Scientist: A methionine in one of the target's loops touches several side chains of the starting minibinder. What are these proteins?

The target, a bacterial glyoxalase/bleomycin resistance/extradiol dioxygenase family protein: MTDNNQPVQPPVLGGPCPYLSVQGAAKASDFYVEALGAREVMRMPPDDKGRYMHIHLVINGGSLMLADVFPEHGHPWEKPAGMTLHLAVADVDAAFDKAIKAGAEVVLPPQDMFWGDRYGQFRDPFGVLWSMGAPQKKS

The starting binder: SRNVPESELIEFEMDFNLFRDTVRSNSGEVYEYASDYMKWFPTDDGNVRLYISEEFADFLKKFQ

Computed backbone of the complex, before any changes:
């Protein structure tokens, strides 16, 4: 697919749905709402220590689920690795800047890539690696 | 979905991992029960202790 007249990338289909185990699921939800335009659909009541078993977000047309870690039950926190969560967004520079201002760390600044996308990567405060992409704008 | 007075809550206990899997697989239905009132905490023996309505406990028993 090399047609520069194609106005839209194929839609990102709604599954699989990531289920993230994080340190501070409520704070992660706040971050994803503020930084990435997520919407929280529901959250279970927390335990006596403020930990959540399940929070459900919608982001970019798909579901993202969160839970706190429970080390005492064999579920310690592990730094996310071996994967990148990709968001197809309308304006990579604007969306990326919003994420950084909310507290994410730049991994790869937005730039034009050889395959025709504007693309960047950031790591969020919970250790998750994200990428954002869109077709390059004609200037 | 409905408010349950604290005096009507019962103590219920189940395996932590089973509870976690039940919540993750049935989140909408669980949330409807839990939105009334729910206290819970993990216990040292690998269980979770819940203070919930009898109806919610009956629902959870289906997964034990």
């Amino acid at each position: 697919m090399t047609d520069n007249n194609q106005p839209v990338q194929p839609p990102v289909l709604g599954g699989p749905c990531p289920y993230l185990s994080v340190q501070g699921a409520a704070k992660a939800s706040d971050f994803y709402v503020e930084a990435l335009g997520a919407r929280e659909v529901m959250r279970m009541p927390p335990d006596d220590k403020g930990r959540y078993m399940h929070i459900h977000l919608v982001i970019n047309g798909g579901s993202l689920m969160l839970a706190d870690v429970f080390p005492e039950h064999g579920h310690p926190w592990e730094k996310p690795a071996g994967m990148t969560l990709h968001l197809a967004v309308a304006d990579v520079d604007a969306a990326f800047d919003k994420a950084i201002k909310a507290g994410a760390e730049v991994v790869l600044p937005p730039q034009d890539m050889f395959w025709g996308d504007r693309y960047g990567q950031f790591r969020d405060p919970f250790g998750v690696l994200w990428s954002m992409g869109a077709p390059q704008k004609k200037s | 979905s409905r408010n349950v007075p604290e005096s009507e809550l019962i103590e219920f206990e189940m395996d932590f991992n089973l509870f976690r899997d039940t919540v993750r697989s049935n989140s909408g239905e669980v949330y409807e029960y839990a939105s009334d009132y729910m206290k819970w905490f993990p216990t040292d023996d690998g269980n979770v202790r819940l203070y919930i309505s009898e109806e919610f406990a009956d629902f959870l028993k289906k997964f034990q």

Colleague: That is target Met53. The binder meets it and its surroundings with its first helix, a loop and its second strand. All structures and binding effects here are model predictions, so experiments could disagree.

Scientist: With that design as the template, what do R20Y, G28L and Y31R do?

Colleague: Computed binding goes up, and this mutant becomes the template. On the helix, Tyr20 keeps arginine's contact with target Met53 and lies against Phe70 and His75, replacing a hydrogen bond to the latter. Arg31 gives up target Arg43 and Met44 but hydrogen-bonds to His56 and the Pro10 backbone. Leu28 only grazes target Val12. This mutant alone cannot apportion the credit.

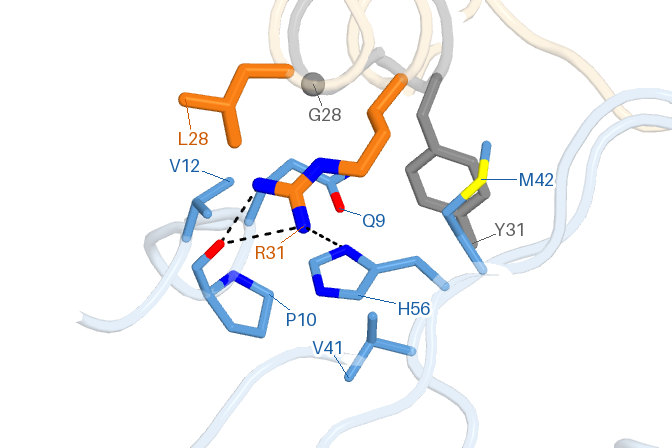
Y31R and G28L near target Pro10, Val12, Met42 and His56, with the old binder overlaid on the new pose, old side chains gray, new ones orange and target residues blue. In every panel, a dashed line is a polar contact in that particular model; the text goes by what most predictions agree on, which may be fewer bonds.

Scientist: What about W40L, in the strand?

Colleague: It gives a large predicted loss. Trp40 spans target Pro45, Pro46, Asp47, Met53 and Phe70, and hydrogen-bonds to the Pro45 backbone. Leucine retains just Asp47 and Met53, and is probably too small to cover this surface.

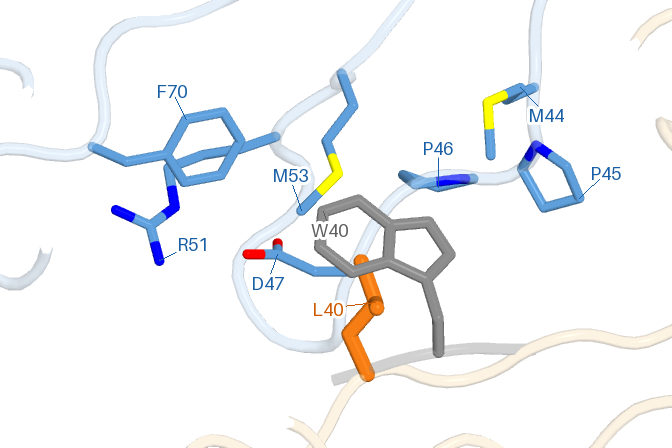
W40L beside target Pro45, Pro46, Asp47, Met53 and Phe70.

Scientist: And S1A, V23T and F41K together?

Colleague: Predicted binding is essentially unchanged, so the template stays. Position 1 has no lasting target contact either way. Thr23, shaped much like valine, keeps target Met53 and trades His54 for Met44, while Lys41 rests on target Asp48 as phenylalanine does.

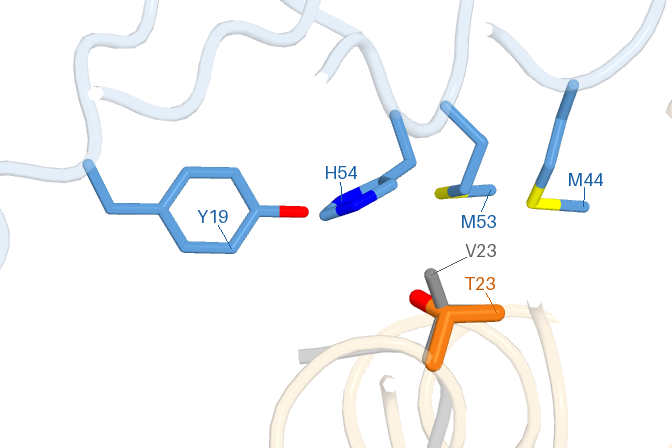
V23T near target Met44, Met53 and His54.

Scientist: How does the mutant with F16M, S35M and F41H fare?

Colleague: Computed binding goes down sharply. Binder Met16 still meets target Met53, Phe70 and His73, and His41 still meets Asp48, while Met35 loses serine's faint touch on Pro45. Binder Asn17 also loses its hydrogen bonds to target His73 and His75. Flexible methionine may brace this patch poorly, but the substitutions are not separated.

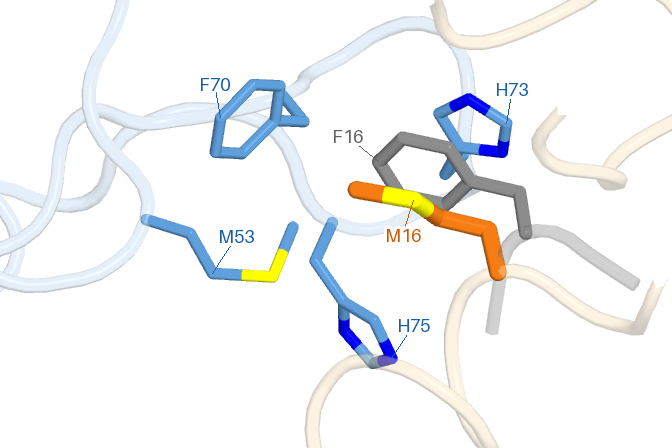
F16M with target Met53, Phe70, His73 and His75.

Scientist: What follows from F16Y, Y20M and E32L?

Colleague: A large predicted loss, with no reliable binding pose from which to read new contacts. Binder Glu32 only brushes target Gln9, whereas Phe16 and Tyr20 both cover Met53 and Phe70, making those two the likelier culprits.

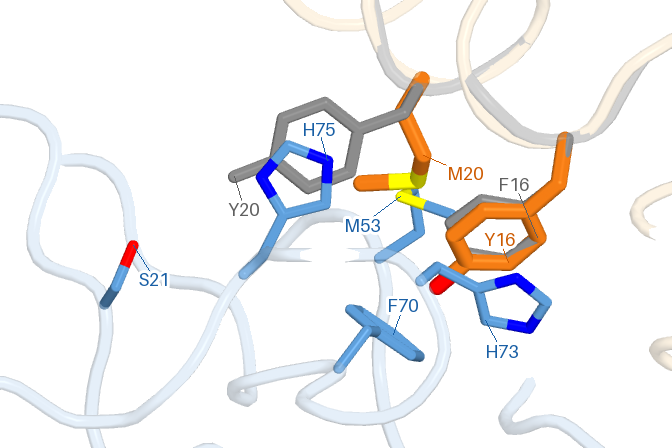
Y20M and F16Y overlaid on the earlier pose, near target Met53, Phe70, His73 and His75.

Scientist: Suppose we take F16L alone.

Colleague: Predicted binding is greatly reduced, and the binder's placement is uncertain. Leucine is hydrophobic too, so the patch formed by target Met53, Phe70 and His73 seems to need the flat ring as well.

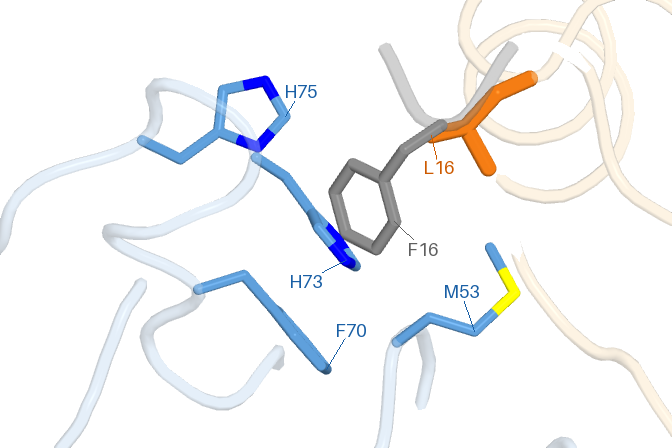
F16L near target Met53, Phe70 and His73.

Scientist: What about F16Y with L28A and M38Y?

Colleague: Computed binding falls steeply, with no trustworthy pose. The substitutions alter the side chains facing target Phe70, Val12 and Pro45, respectively. Tyrosine's hydroxyl may fit badly at position 16, but both Tyr16 mutants carry other changes.

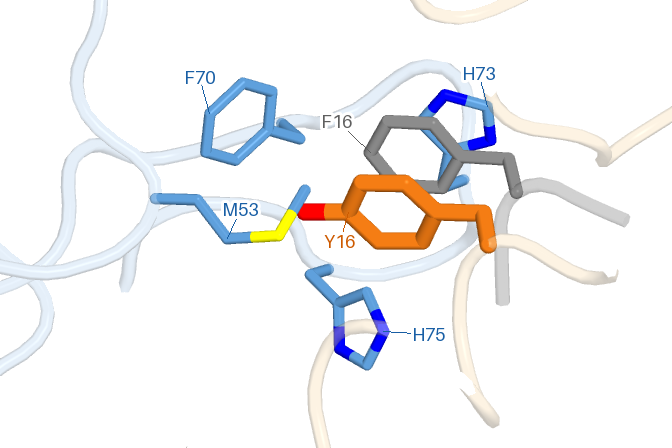
F16Y beside target Met53, Phe70 and His73.

Scientist: What does P42A do in the binder's strand?

Colleague: It brings a predicted loss. Proline sits against target Asp47, whereas alanine touches His73 instead. The rigid ring may help hold the strand against the target's loop.

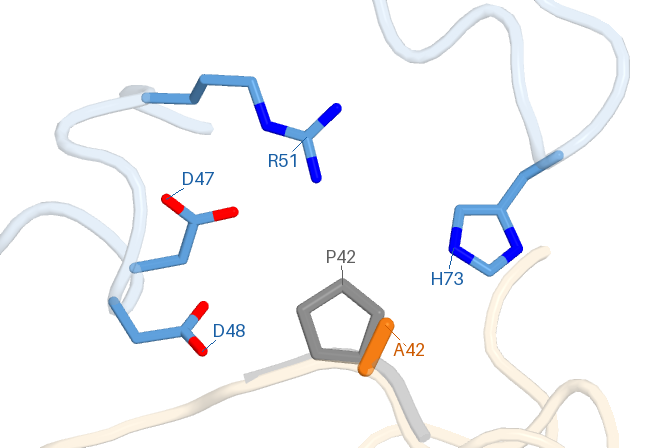
P42A near target Asp47 and His73.

Scientist: And S1Q, at the start of the chain?

Colleague: Predicted binding holds about level. Neither serine nor glutamine stays in touch with the target, so the template is kept.

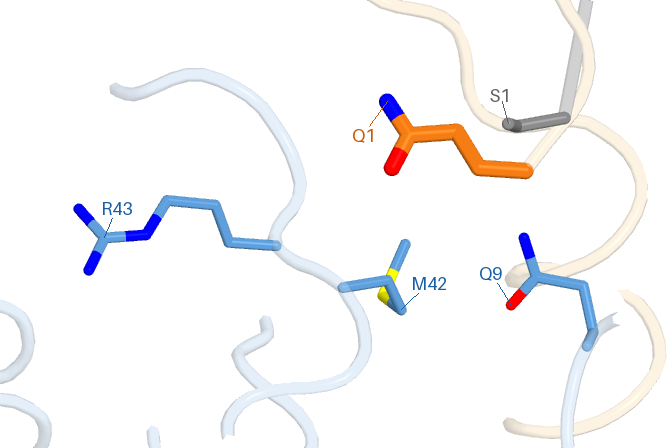
S1Q with target Gln9, Met42 and Arg43.

Scientist: How does W40Y compare?

Colleague: Computed binding goes down, though less than with leucine. Tyrosine retains target Pro46, Asp47 and Met53 and hydrogen-bonds to the Arg51 backbone, but loses Pro45 and Phe70. A single ring apparently replaces only part of tryptophan's broad face.

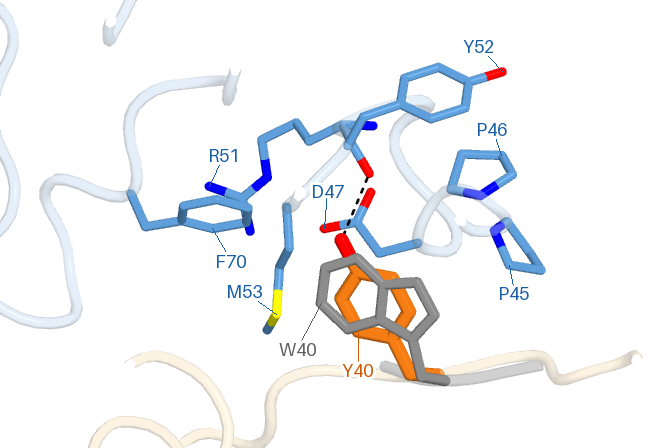
W40Y among target Pro45, Pro46, Arg51, Met53 and Phe70.

Scientist: What happens if Y20R restores the original residue?

Colleague: Predicted binding is reduced. Arginine keeps target Met53 but not Phe70 or His75, and new hydrogen bonds from binder Ser27 to target His54 and His56 do not compensate. This suggests that Tyr20 contributes to the first mutant's gain.

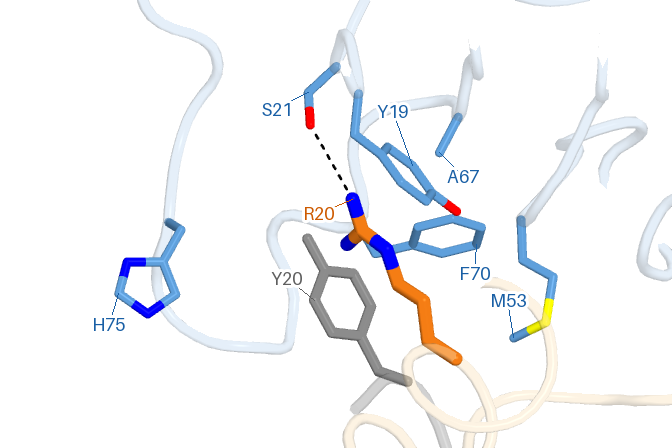
Y20R near target Met53, Phe70 and His75.

Scientist: And the combination of F16I, E32S and F41V?

Colleague: The predicted loss is large, and no dependable pose emerges. Position 32 hardly meets the target, and position 41 accepts lysine in an earlier mutant. Losing the Phe16 ring is the likeliest cause, although it is not isolated here.

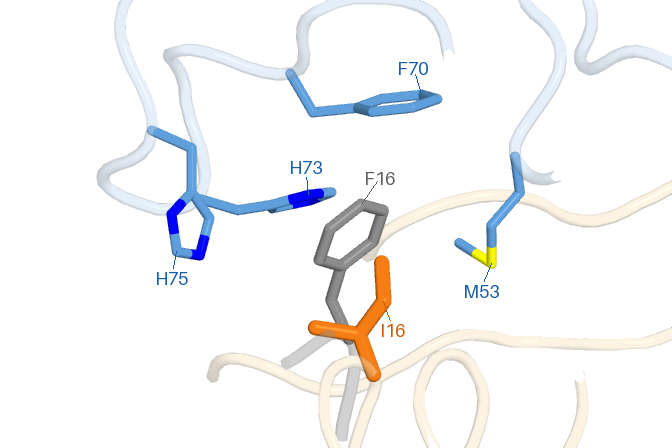
F16I with target Met53, Phe70 and His73.

Scientist: What does R31F do on the helix?

Colleague: Computed binding hardly moves, and the template stays. Phenylalanine keeps only target Met42, dropping Gln9 and the hydrogen bonds to Pro10 and His56. Perhaps those exposed bonds are worth little, since water competes for them.

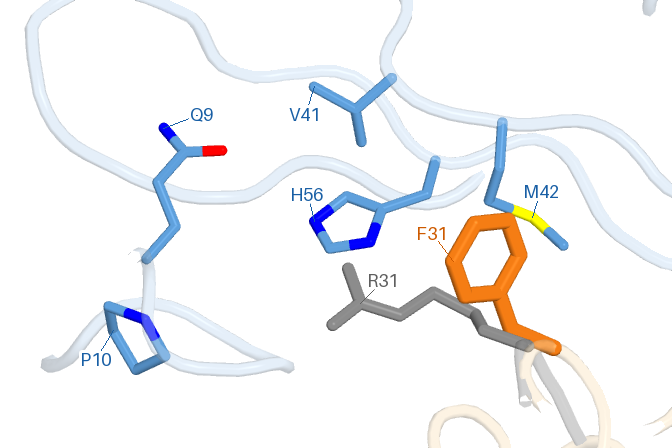
R31F near target Gln9, Pro10, Met42 and His56.

Scientist: What about A34I, in the binder's loop?

Colleague: Predicted binding is improved, and Ile34 joins the template. Alanine scarcely reaches target Met42 and Met44, while isoleucine settles against both. The larger side chain probably buries more of their nonpolar surface.

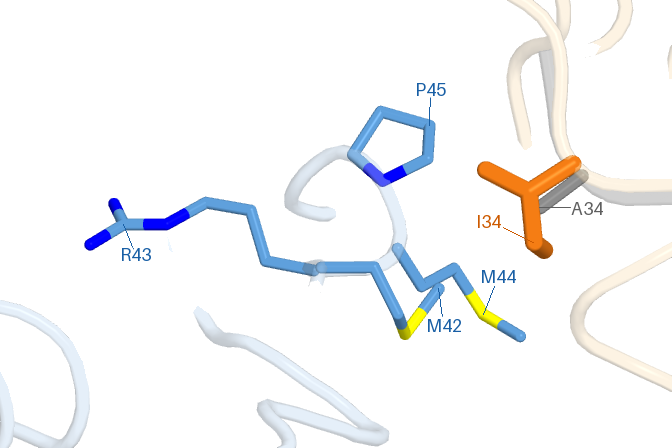
A34I beside target Met42 and Met44.

Scientist: And M38K, in the same loop?

Colleague: Computed binding goes down. Methionine lies against target Pro45, which lysine only skims. A charged tip probably suits that nonpolar ring poorly, and a new contact between binder Tyr37 and target Met44 does not offset it.

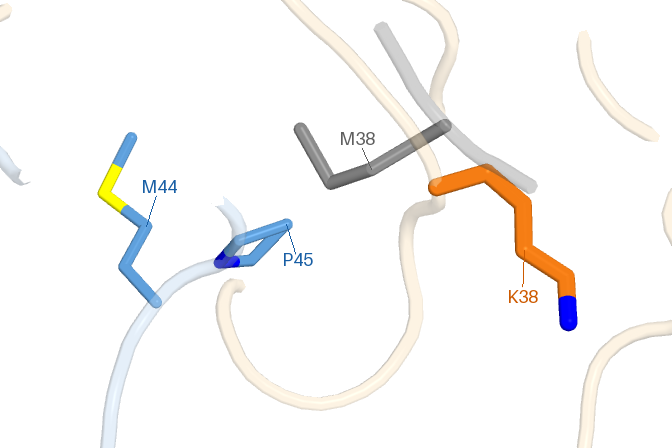
M38K near target Met44 and Pro45.

Scientist: How does Y20N fare?

Colleague: It gives a predicted loss. Like arginine, asparagine keeps only target Met53, and binder Ser27 again bonds to target His54 and His56 without making up the difference. Binder Asn17 loses its hydrogen bonds too. An aromatic ring seems better suited to bridging target Phe70 and His75.

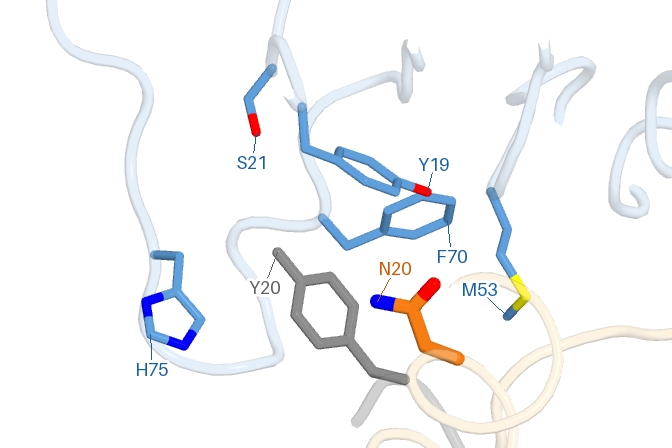
Y20N with target Met53, Phe70 and His75.

Scientist: What does reversing the charge with R31E do?

Colleague: There is a predicted gain, so Glu31 enters the template. In the Ile34 template, arginine touches target Met42 and hydrogen-bonds to His56. Glutamate keeps both, adds a hydrogen bond to His54 and nestles against both histidines. A carboxylate accepts hydrogen bonds well, which may suit this pair better than arginine or phenylalanine does.

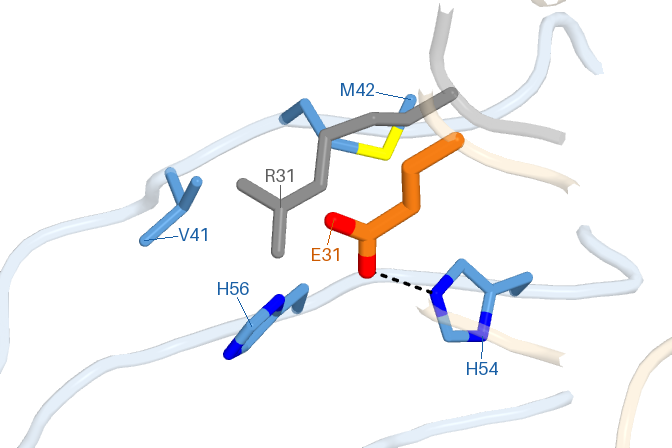
R31E among target Met42, His54 and His56.

Scientist: And F16S?

Colleague: Predicted binding is strongly reduced. Serine loses target Met53 and Phe70 and only grazes His73, probably leaving a gap. Binder Asn17 and Tyr20 find new contacts with target His73, but Asn17 loses its earlier hydrogen bonds.

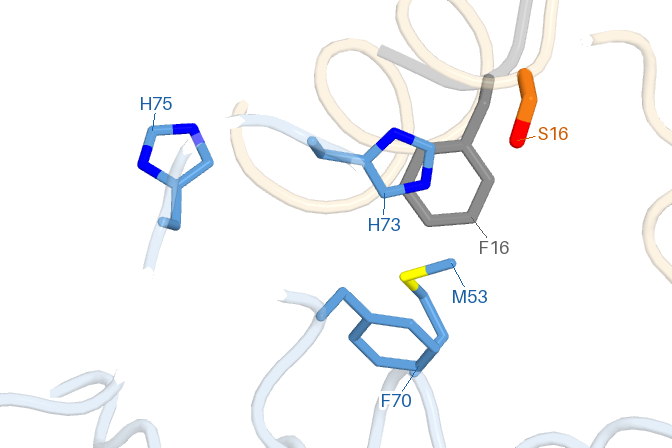
F16S near target Met53, Phe70 and His73.

Scientist: Which design is best overall?

Colleague: The template carrying R20Y, G28L, Y31E and A34I relative to the start. Its predicted binding is greatly improved, and its modelled interface is confident.

Its sequence: SRNVPESELIEFEMDFNLFYDTVRSNSLEVEEYISDYMKWFPTDDGNVRLYISEEFADFLKKFQ

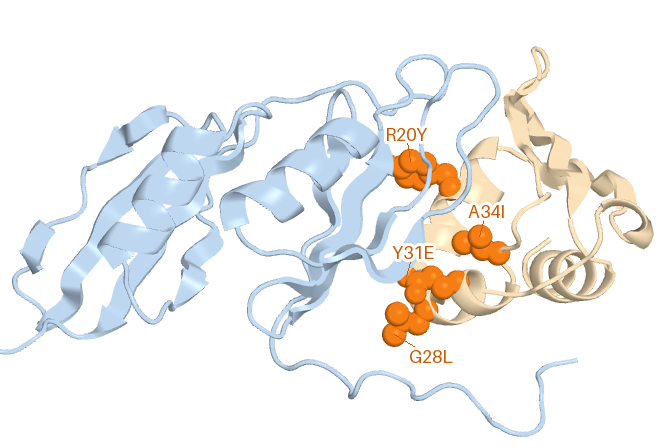
The whole final complex, with the target pale blue, the binder pale orange and the side chains that differ from the start as orange spheres.

Scientist: So what does this target want from a binder?

Colleague: The predictions favor aromatic cover over target Met53 and Phe70, supplied by binder Phe16, Tyr20 and Trp40, with Asn17 hydrogen-bonding to target His73 and His75 nearby. They favor glutamate at binder position 31 for target His54 and His56, hydrophobic Ile34 and Met38 along the target stretch from Met42 to Pro45, and proline at binder position 42. Position 1 looks tolerant, as do 23 and 41 on thinner evidence, while Leu28's value is unresolved. The changes to avoid are replacing Phe16, shrinking Trp40, trading Tyr20 for a polar side chain without a ring, and putting lysine at position 38.